# Nanobody mutations against a DUF5329 family protein

The target is a DUF5329 family protein from a Gammaproteobacteria bacterium.

Target sequence: MIPKLLFVLLLGISTPAYASNQLDLQIQQLLNLVSESNCSFVRNGKTHSSRESVKHINRKYAHYEKDIDSIDSFIELTATKSLFTGKQYLVHCDDQVMPSAEWMHRKVTELGRQS

Starting nanobody (residues numbered sequentially): EVQLVESGGGLVQPGGSLRLSCAASGRASRKSSMAWFRQAPGQEREFVAGISYFDGNTLYADSVRGRFTNSRDNSKNTLYLQMNSLRAEDTAVYYCAAILIALSSNLFDEDLVDYWGQGTLVTVSS

Modelled complex:
């Protein structure tokens, strides 16, 4: 009964569509840029890859999710500084070093120009 | 933080069916993309099926397409995997995975999974 098994495959269609808000999409776009960068991310004196940084940002997002209502608050609460030590996060790209928050705000501006 | 609890694994004959469940809880768990991975003995963990938080679309590994159905009940915050027409090569530990902000370029990258369940064993044996 192959045709009836193919109708069972339509259960993925019966799953409610997940509508994300514009903030969640904007955050996803920003994290795509972090992941695709050839940059290093420095937290509390330790250097992390871009992919490790995506995971760290996601864990902080989970912790602060109810306090995040804009891309600015997302960057502030997940990627600006250690709330425990107060040390600012840094991004190292090629020969440039800048605050992580500054780097991310530049990427948000770039995304706004492309969309 | 996010906790994932799998259930429904067991022993089944080839051609049989099983339904796995993954109950999710914790802060931000409802905004996660969720997936099933599996690991057979001596093999790397591999993607099986996933549902994107961002558009609700379901993605399947080629090896399970047409046999497995992935679904999510948002009211119960639970992910399901209906496994039909099971084969010996489906024998594995099945893991539930949550990715809080899944990347659009690689929705279910194993290295970017934020939370894993403990796994549930599925054995398909004649």
């Amino acid at each position: 009964m192959i045709p009836k098994l193919l109708f069972v495959l339509l259960l993925g269609i019966s799953t409610p569509a997940y509508a994300s808000n514009q903030l969640d999409l904007q955050i996803q776009q920003l994290l795509n840029l972090v992941s695709e960068s050839n940059c290093s991310f420095v937290r509390n004196g330790k250097t992390h890859s871009s992919r490790e940084s995506v995971k760290h940002i996601n864990r902080k997002y989970a912790h602060y999710e109810k306090d995040i209502d804009s891309i600015d608050s997302f960057i502030e609460l997940t990627a600006t500084k250690s709330l425990f030590t107060g040390k600012q996060y840094l991004v190292h790209c090629d020969d440039q070093v800048m605050p992580s928050a500054e780097w991310m705000h530049r990427k948000v501006t770039e995304l706004g120009r492309q969309s | 933080e996010v906790q994932l609890v799998e259930s429904g694994g067991g022993l089944v004959q080839p051609g049989g069916s099983l339904r796995l469940s993954c109950a999710a809880s914790g802060r931000a768990s409802r905004k996660s993309s969720m997936a099933w991975f599996r690991q057979a003995p001596g093999q790397e963990r591999e993607f099986v099926a996933g549902i994107s938080y961002f558009d609700g679309n379901t993605l399947y590994a080629d090896s399970v397409r047409g046999r497995f159905t992935n679904s999510r009940d948002n009211s119960k915050n639970t992910l399901y995997l209906q496994m039909n027409s099971l084969r010996a090569e489906d024998t594995a530990v099945y893991y539930c995975a949550a990715i809080l902000i899944a990347l659009s370029s690689n929705l279910f990258d194993e290295d970017l999974v934020d939370y894993w369940g403990q796994g549930t064993l599925v054995t398909v044996s004649s």

Every structure and outcome here comes from computational prediction, not from measurement.

## 1. S52V + D109A

The binder's S52, in CDR2, only grazes target Y18, while D109, in CDR3, forms a salt bridge with target R51. The design scores far below the starting nanobody, which remains the running best.

The prediction finds no reliable binding pose. Alanine cannot pair with arginine, so the missing charge is a plausible cause, though S52V may contribute.

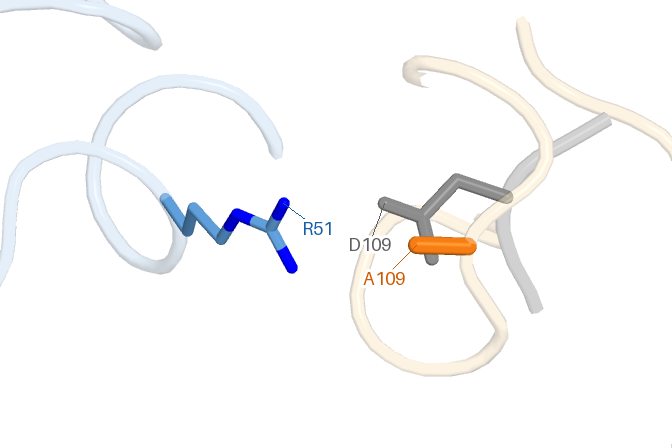
D109A near target R51, with the old side chain in gray, the new one in orange and target residues in blue. Here and below, any dashes link polar atoms that lie close in one sampled model; the text goes by what most predictions agree on, which may be fewer bonds.

## 2. F54L + L103D

F54, in CDR2, rests against target D24 and Q28, and its backbone hydrogen-bonds to S20. L103, in CDR3, lies against target L31 and N32. Predicted binding is much weaker.

No convincing complex emerges. One mutation removes a flat ring and the other brings a charge toward a target leucine, and either could spoil the fit.

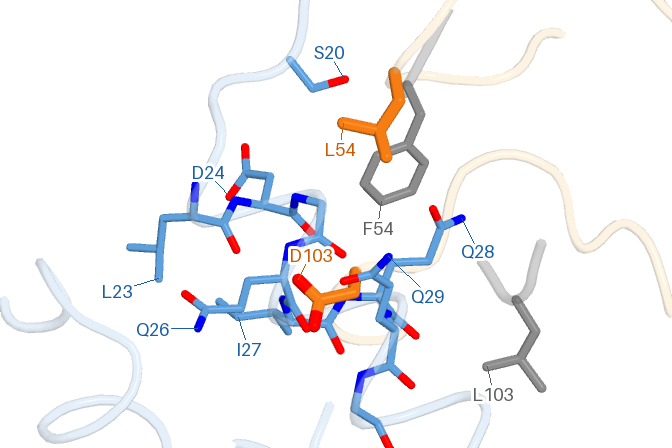
F54L + L103D laid onto the earlier pose, near target S20, D24, L25 and Q28.

## 3. D55Q + L103I

D55, in CDR2, has only a marginal contact with target Y18, and L103 sits against target L31 and N32. The predicted effect is negative.

Q55 finds no stable partner. I103 touches target N32, S35 and V54 but leaves L31, and the binder's I101 loses target F74. Isoleucine is as hydrophobic as leucine but branches nearer the backbone, so shape may matter here.

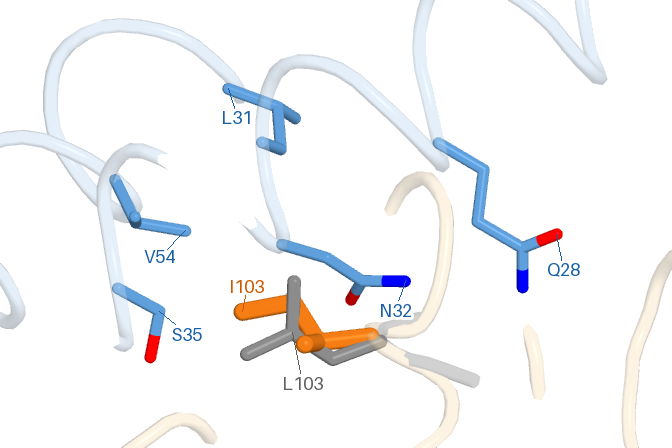
L103I among target Q28, L31, N32, S35 and V54.

## 4. S52I + L103V

S52 lies at the fringe of target Y18, and L103 again starts against target L31 and N32. This design scores below the running best.

I52 makes no lasting contact. V103 keeps both partners and adds target S35, yet the binder's S104 loses a hydrogen bond to target N32, and F54 leaves target D24. Valine, also branched near the backbone, may disturb its neighbor, although S52I could share the blame.

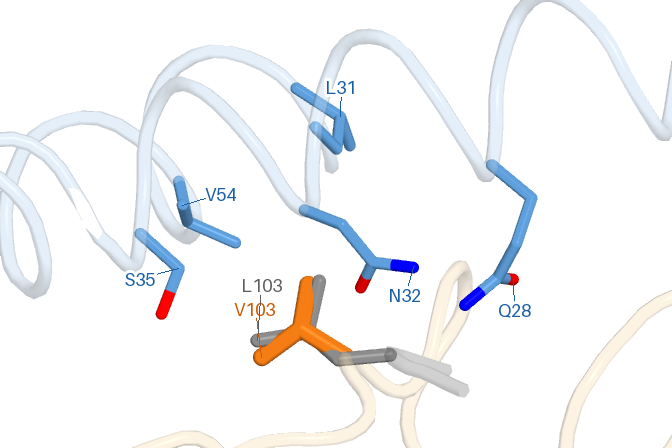
L103V with target Q28, L31, N32, S35 and V54.

## 5. D55T + D114N

D55 brushes target Y18, and D114, in CDR3, lies against target N58 and hydrogen-bonds to it. Predicted binding is much stronger, and this becomes the running best, carrying both mutations forward.

T55 has no consistent contact, and N114 keeps the bond to N58. The pose shifts: the binder's R27 reaches target E65, Y53 bonds to target N21, and L100 moves from target N58 to Y61. Meanwhile, binder A28 leaves target A62, and K31 loses its salt bridge with target E65.

Both mutations remove a negative charge, which may ease the approach to acidic target residues. An amide can also donate hydrogen bonds, which a carboxylate cannot. Neither mutation can be credited alone.

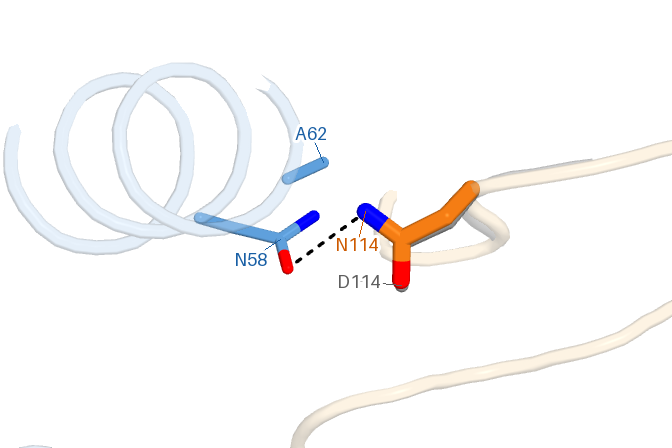
D114N beside target N58 and A62, with the old binder laid onto the new pose.

## 6. A102Q + D109E

A102, in CDR3, hydrogen-bonds through its backbone to target Q28, and D109 pairs with target R51. The pair of mutations has a negative predicted effect.

Both interactions survive, but the binder's S104 loses its hydrogen bonds to target N32, and L112 leaves target V54. Glutamate's extra length may push the loop out of place while preserving the salt bridge, though Q102 could also be involved.

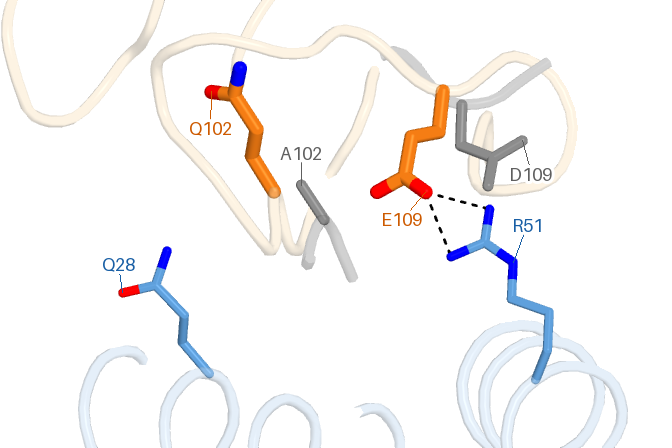
A102Q + D109E with target Q28 and R51.

## 7. R27W + F54H

R27, in CDR1, lies against target E65 and forms a salt bridge with it. F54 covers target D24 and Q28. The result scores well below the running best.

W27 touches target A62 and E65, with a hydrogen bond replacing the salt bridge. H54 holds no steady contact, and the binder's Y53 and L103 lose target N21 and S35, respectively. The smaller, more polar histidine ring probably covers this helix poorly, and the lost charge pair may add to the cost.

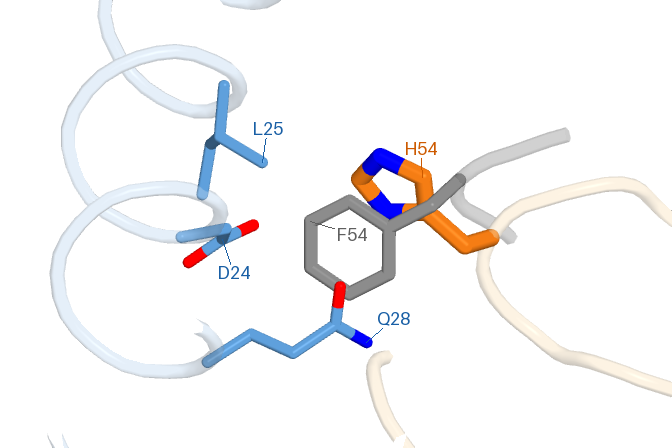
F54H near target D24, L25 and Q28.

## 8. F54Y + D111G

F54 rests on target D24 and Q28, while D111, in CDR3, pairs with target R51 and lies against K55. Predicted binding is about the same, and design 5 stays the running best.

Y54 keeps both contacts, suggesting that a six-membered aromatic ring suits the site. G111 hardly reaches its former partners. The binder's L112 loses a backbone bond to target N58, but I101 gains one and L103 touches target N32. D111's salt bridge appears dispensable, unless these gains mask its loss.

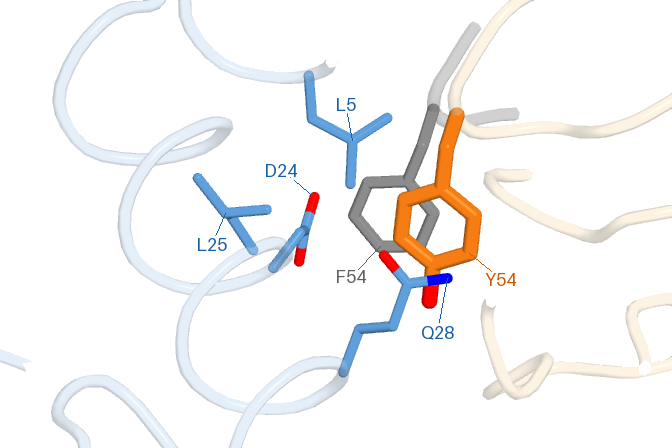
F54Y with target L5, D24, L25 and Q28.

## 9. L100F + L112S

Both leucines are in CDR3. L100 contacts target Y61 and A62, while L112 spans target V54, K55 and N58, with a backbone hydrogen bond to N58. The predicted effect is strongly negative.

F100 retains its partners, but S112 only skims V54 and N58, and the binder's Y53 loses its bonds to target N21 and D24. Serine probably leaves too much of the helix uncovered, though the larger ring at 100 may also shift the fit.

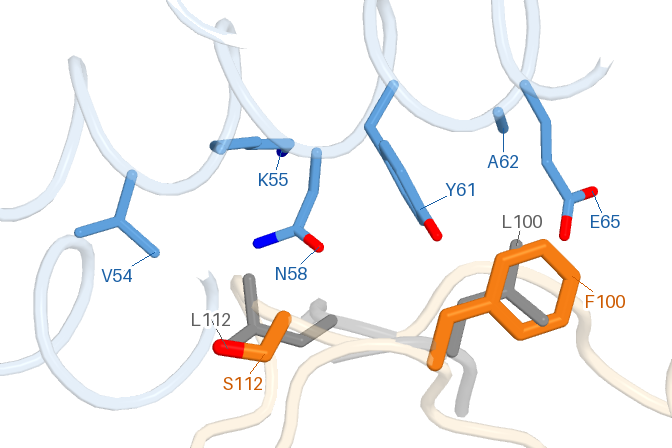
L100F + L112S along target V54, K55, N58, Y61, A62 and E65.

## 10. R30E + L112G

R30, in CDR1, makes glancing contact with target E65, and L112 lies across target V54, K55 and N58. This variant scores far below the running best.

Its placement on the target is uncertain. Glycine removes the packing side chain and loosens the backbone, while glutamate brings a like charge toward E65. Both could be costly.

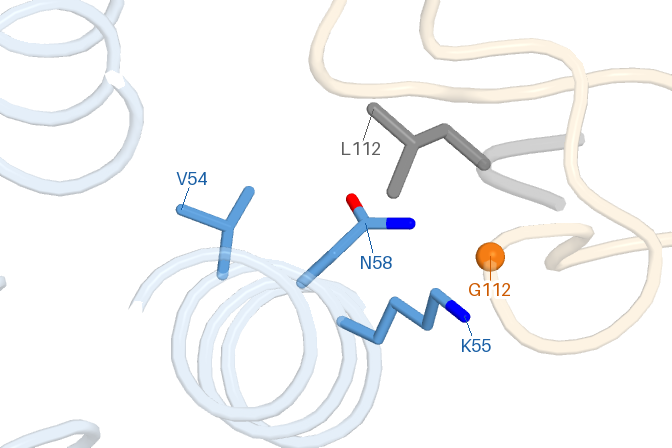
L112G near target V54, K55 and N58.

## 11. L103T + D109Q

In the running best, L103 touches target L31, S35 and V54, and D109 pairs with target R51. Predicted binding becomes considerably weaker.

T103 keeps L31 and S35 but misses V54, and Q109 touches R51 without a salt bridge. The pose moves, forming some new contacts but breaking the bonds from binder Y53 to target N21 and from N114 to target N58. Simply touching the same residues seems a poor substitute for hydrophobic reach and charge pairing.

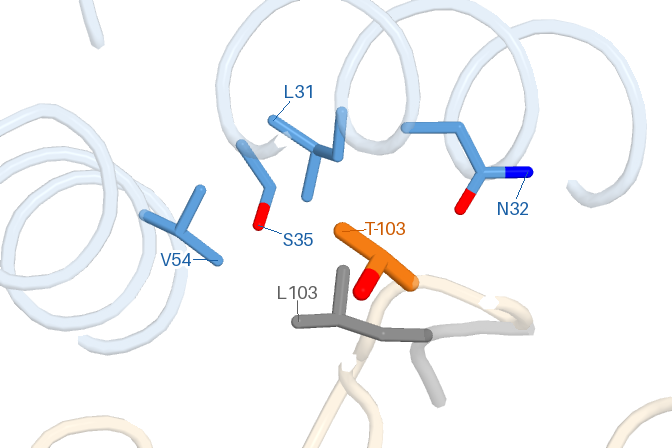
L103T among target L31, N32, S35 and V54.

## 12. F54E + I101N

F54 lies on target D24 and Q28. I101, in CDR3, nestles against target I27, L31 and Y61. The predicted effect is large and negative.

No dependable pose is found. Asparagine would place a polar amide in a hydrophobic patch, where it would struggle to find hydrogen-bond partners, and glutamate could be repelled by D24.

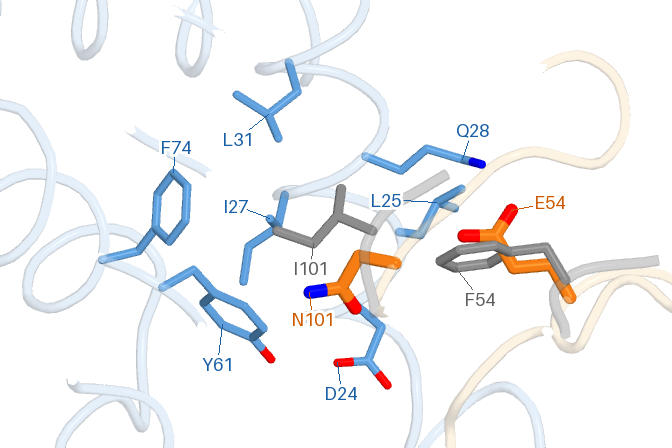
I101N + F54E laid onto the earlier pose, near target D24, I27, Q28, L31, Y61 and F74.

## 13. L103M + D109W

L103 fits against target L31, S35 and V54, and D109 makes its salt bridge with target R51. The design scores far lower than the running best.

W109 now covers target S35, R51 and V54, while M103 ends up at target D24. The binder's A102 and F54 lose target Q28, and Y53 loses its bond to target D24, despite new packing elsewhere. The bulky tryptophan may take over the space that residue 103 occupied, as well as removing the charge pair.

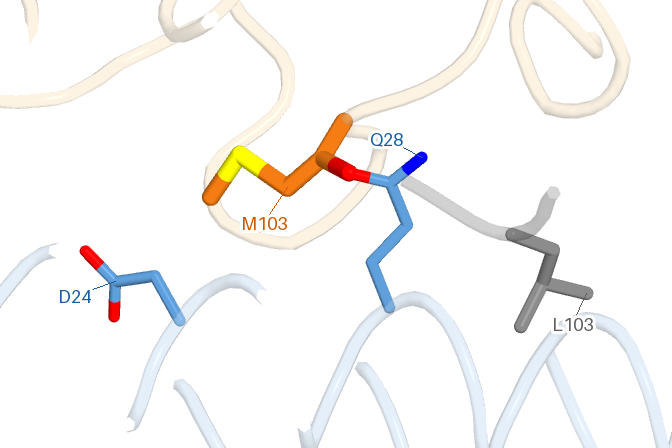
L103M near target D24 and Q28, with the old binder laid onto the new pose.

## 14. L100W + I101M

L100 meets target Y61 and A62, and I101 meets target I27, L31 and Y61. Binding is predicted to be much weaker.

W100 keeps its partners, adds target E65 and bonds through its backbone to target N58. M101 trades L31 for target D24. The binder's R27 moves from packing against target E65 to A62, and Y53 and D111 also lose contacts. Longer side chains may unseat the loop, so hydrophobicity alone seems insufficient.

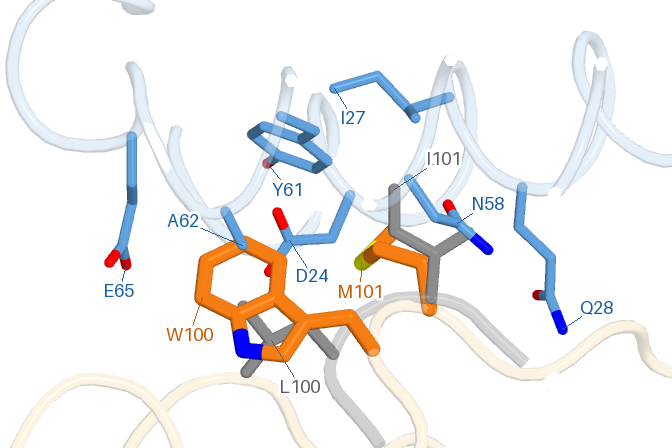
I101M + L100W with target D24, I27, Q28, N58, Y61, A62 and E65.

## 15. I101N + D111S

I101 occupies the patch of target I27, L31 and Y61, and D111 engages target R51 and K55. This combination scores far below the running best.

The model cannot place the binder with confidence. Since losing D111 was tolerated in design 8, and I101N also appeared in design 12, the polar residue at 101 is the likelier cause.

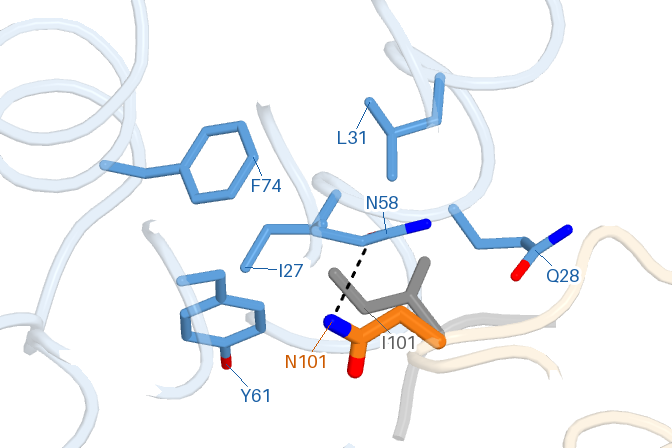
I101N near target I27, Q28, L31, N58, Y61 and F74.

## 16. Y53P + I101A

Y53, in CDR2, hydrogen-bonds to target N21 and D24 and leans on D24. I101 contacts target I27, L31 and Y61. The predicted effect is sharply negative.

The binding pose is left unresolved. Alanine is probably too short to fill the hydrophobic patch, and proline may distort CDR2 by restricting its backbone.

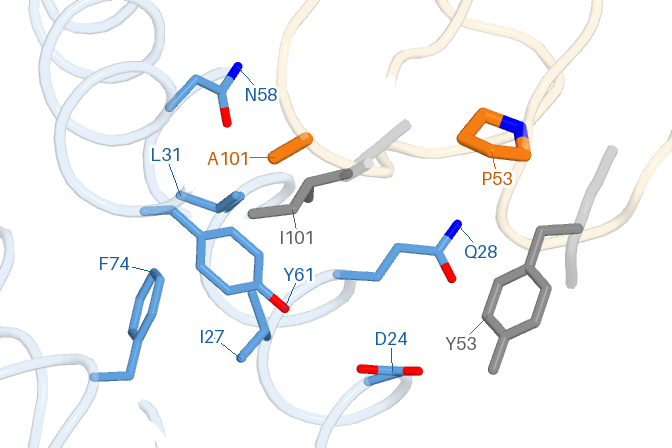
I101A + Y53P near target D24, I27, Q28, L31 and Y61.

## 17. Y53T + S104R

Y53 bonds to target N21 and D24, while S104, in CDR3, bonds to target N32 through both backbone and side chain. The design scores above the running best and replaces it, so both mutations are kept.

T53 has no persistent contact. R104 keeps the backbone bond, lies along N32 and forms a salt bridge with target E36. As the pose shifts, the binder's R27 reaches target K66, A28 touches target E65, and K31 bonds to target Y61. F54 leaves target D24, and L103 leaves target L31.

The new charge pair is a plausible source of the gain, though the smaller residue at 53 may help the binder resettle. Y53's hydrogen bonds appear not to be essential.

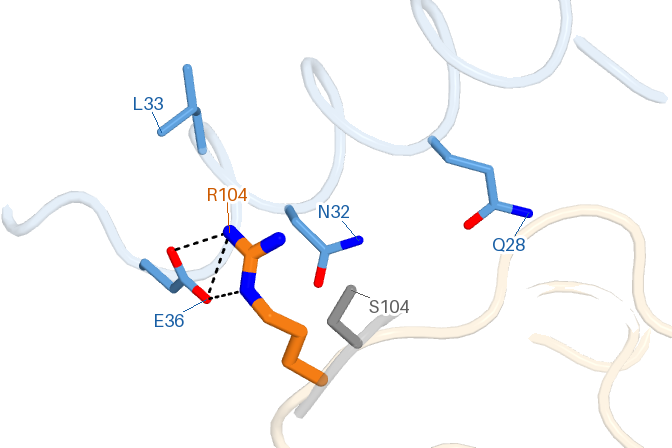
S104R with target Q28, N32, L33 and E36.

## 18. K31R + A102E

K31, in CDR1, forms a salt bridge with target D24 and a hydrogen bond with Y61. A102's backbone now bonds to target Q28 and N32. Predicted binding is stronger, and the design becomes the running best with both mutations.

R31 keeps both interactions and adds a salt bridge with target E65, while E102 retains the backbone bonds. The binder's F54 regains target D24, although A28 leaves target E65 and I101 leaves target Q28. Arginine's broad charged group can bridge two acids, which may explain the gain. The contacts show no clear role for E102's side chain.

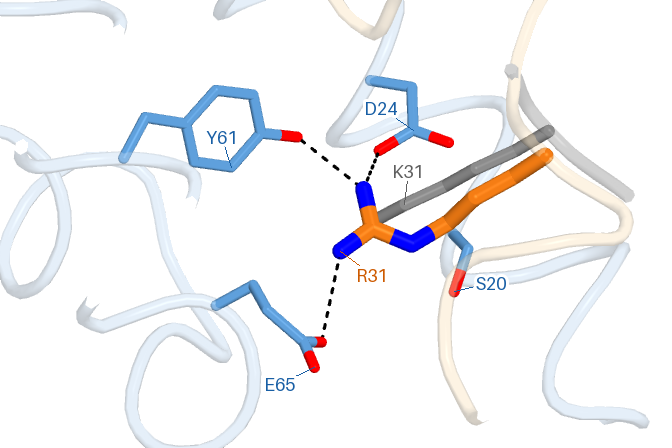
K31R among target S20, D24, Y61 and E65.

## What this target wants

The overall best is design 18, which carries K31R + Y53T + D55T + A102E + S104R + D114N. It has a confidently modelled interface and scores far above the start.

Final nanobody: EVQLVESGGGLVQPGGSLRLSCAASGRASRRSSMAWFRQAPGQEREFVAGISTFTGNTLYADSVRGRFTNSRDNSKNTLYLQMNSLRAEDTAVYYCAAILIELRSNLFDEDLVNYWGQGTLVTVSS

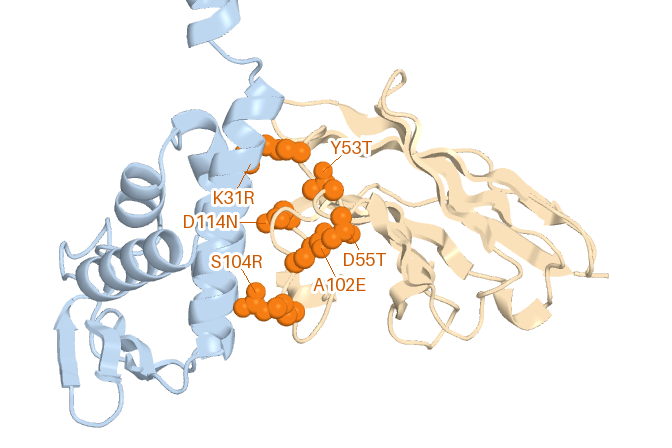
The final complex, with the target in pale blue, the binder in pale orange and side chains that differ from the start as orange spheres.

Because mutations came in pairs, preferences at single positions are inferences. The predictions favor a closely fitted hydrophobic CDR3: I101 against target I27, L31 and Y61, L100 against target Y61 and A62, and L103 and L112 around target V54. In CDR2, they favor phenylalanine or tyrosine at 54, over target D24 and Q28.

Around that core, they favor matched charges: binder R27 and R31 toward target E65, R31 also toward target D24, R104 toward target E36, and D109 toward target R51. D111 seems less important. The backbone at 102 and 104 bonds to the helix bearing target Q28 and N32, and a neutral N114 bonds to target N58. Threonines at 53 and 55 are accommodated without steady contacts.

The predictions argue against polar or tiny residues in the hydrophobic core, large rings at 100, and smaller or charged replacements at 54. Even conservative swaps deserve caution, since every design that changes I101, L103 or D109 scores below the running best.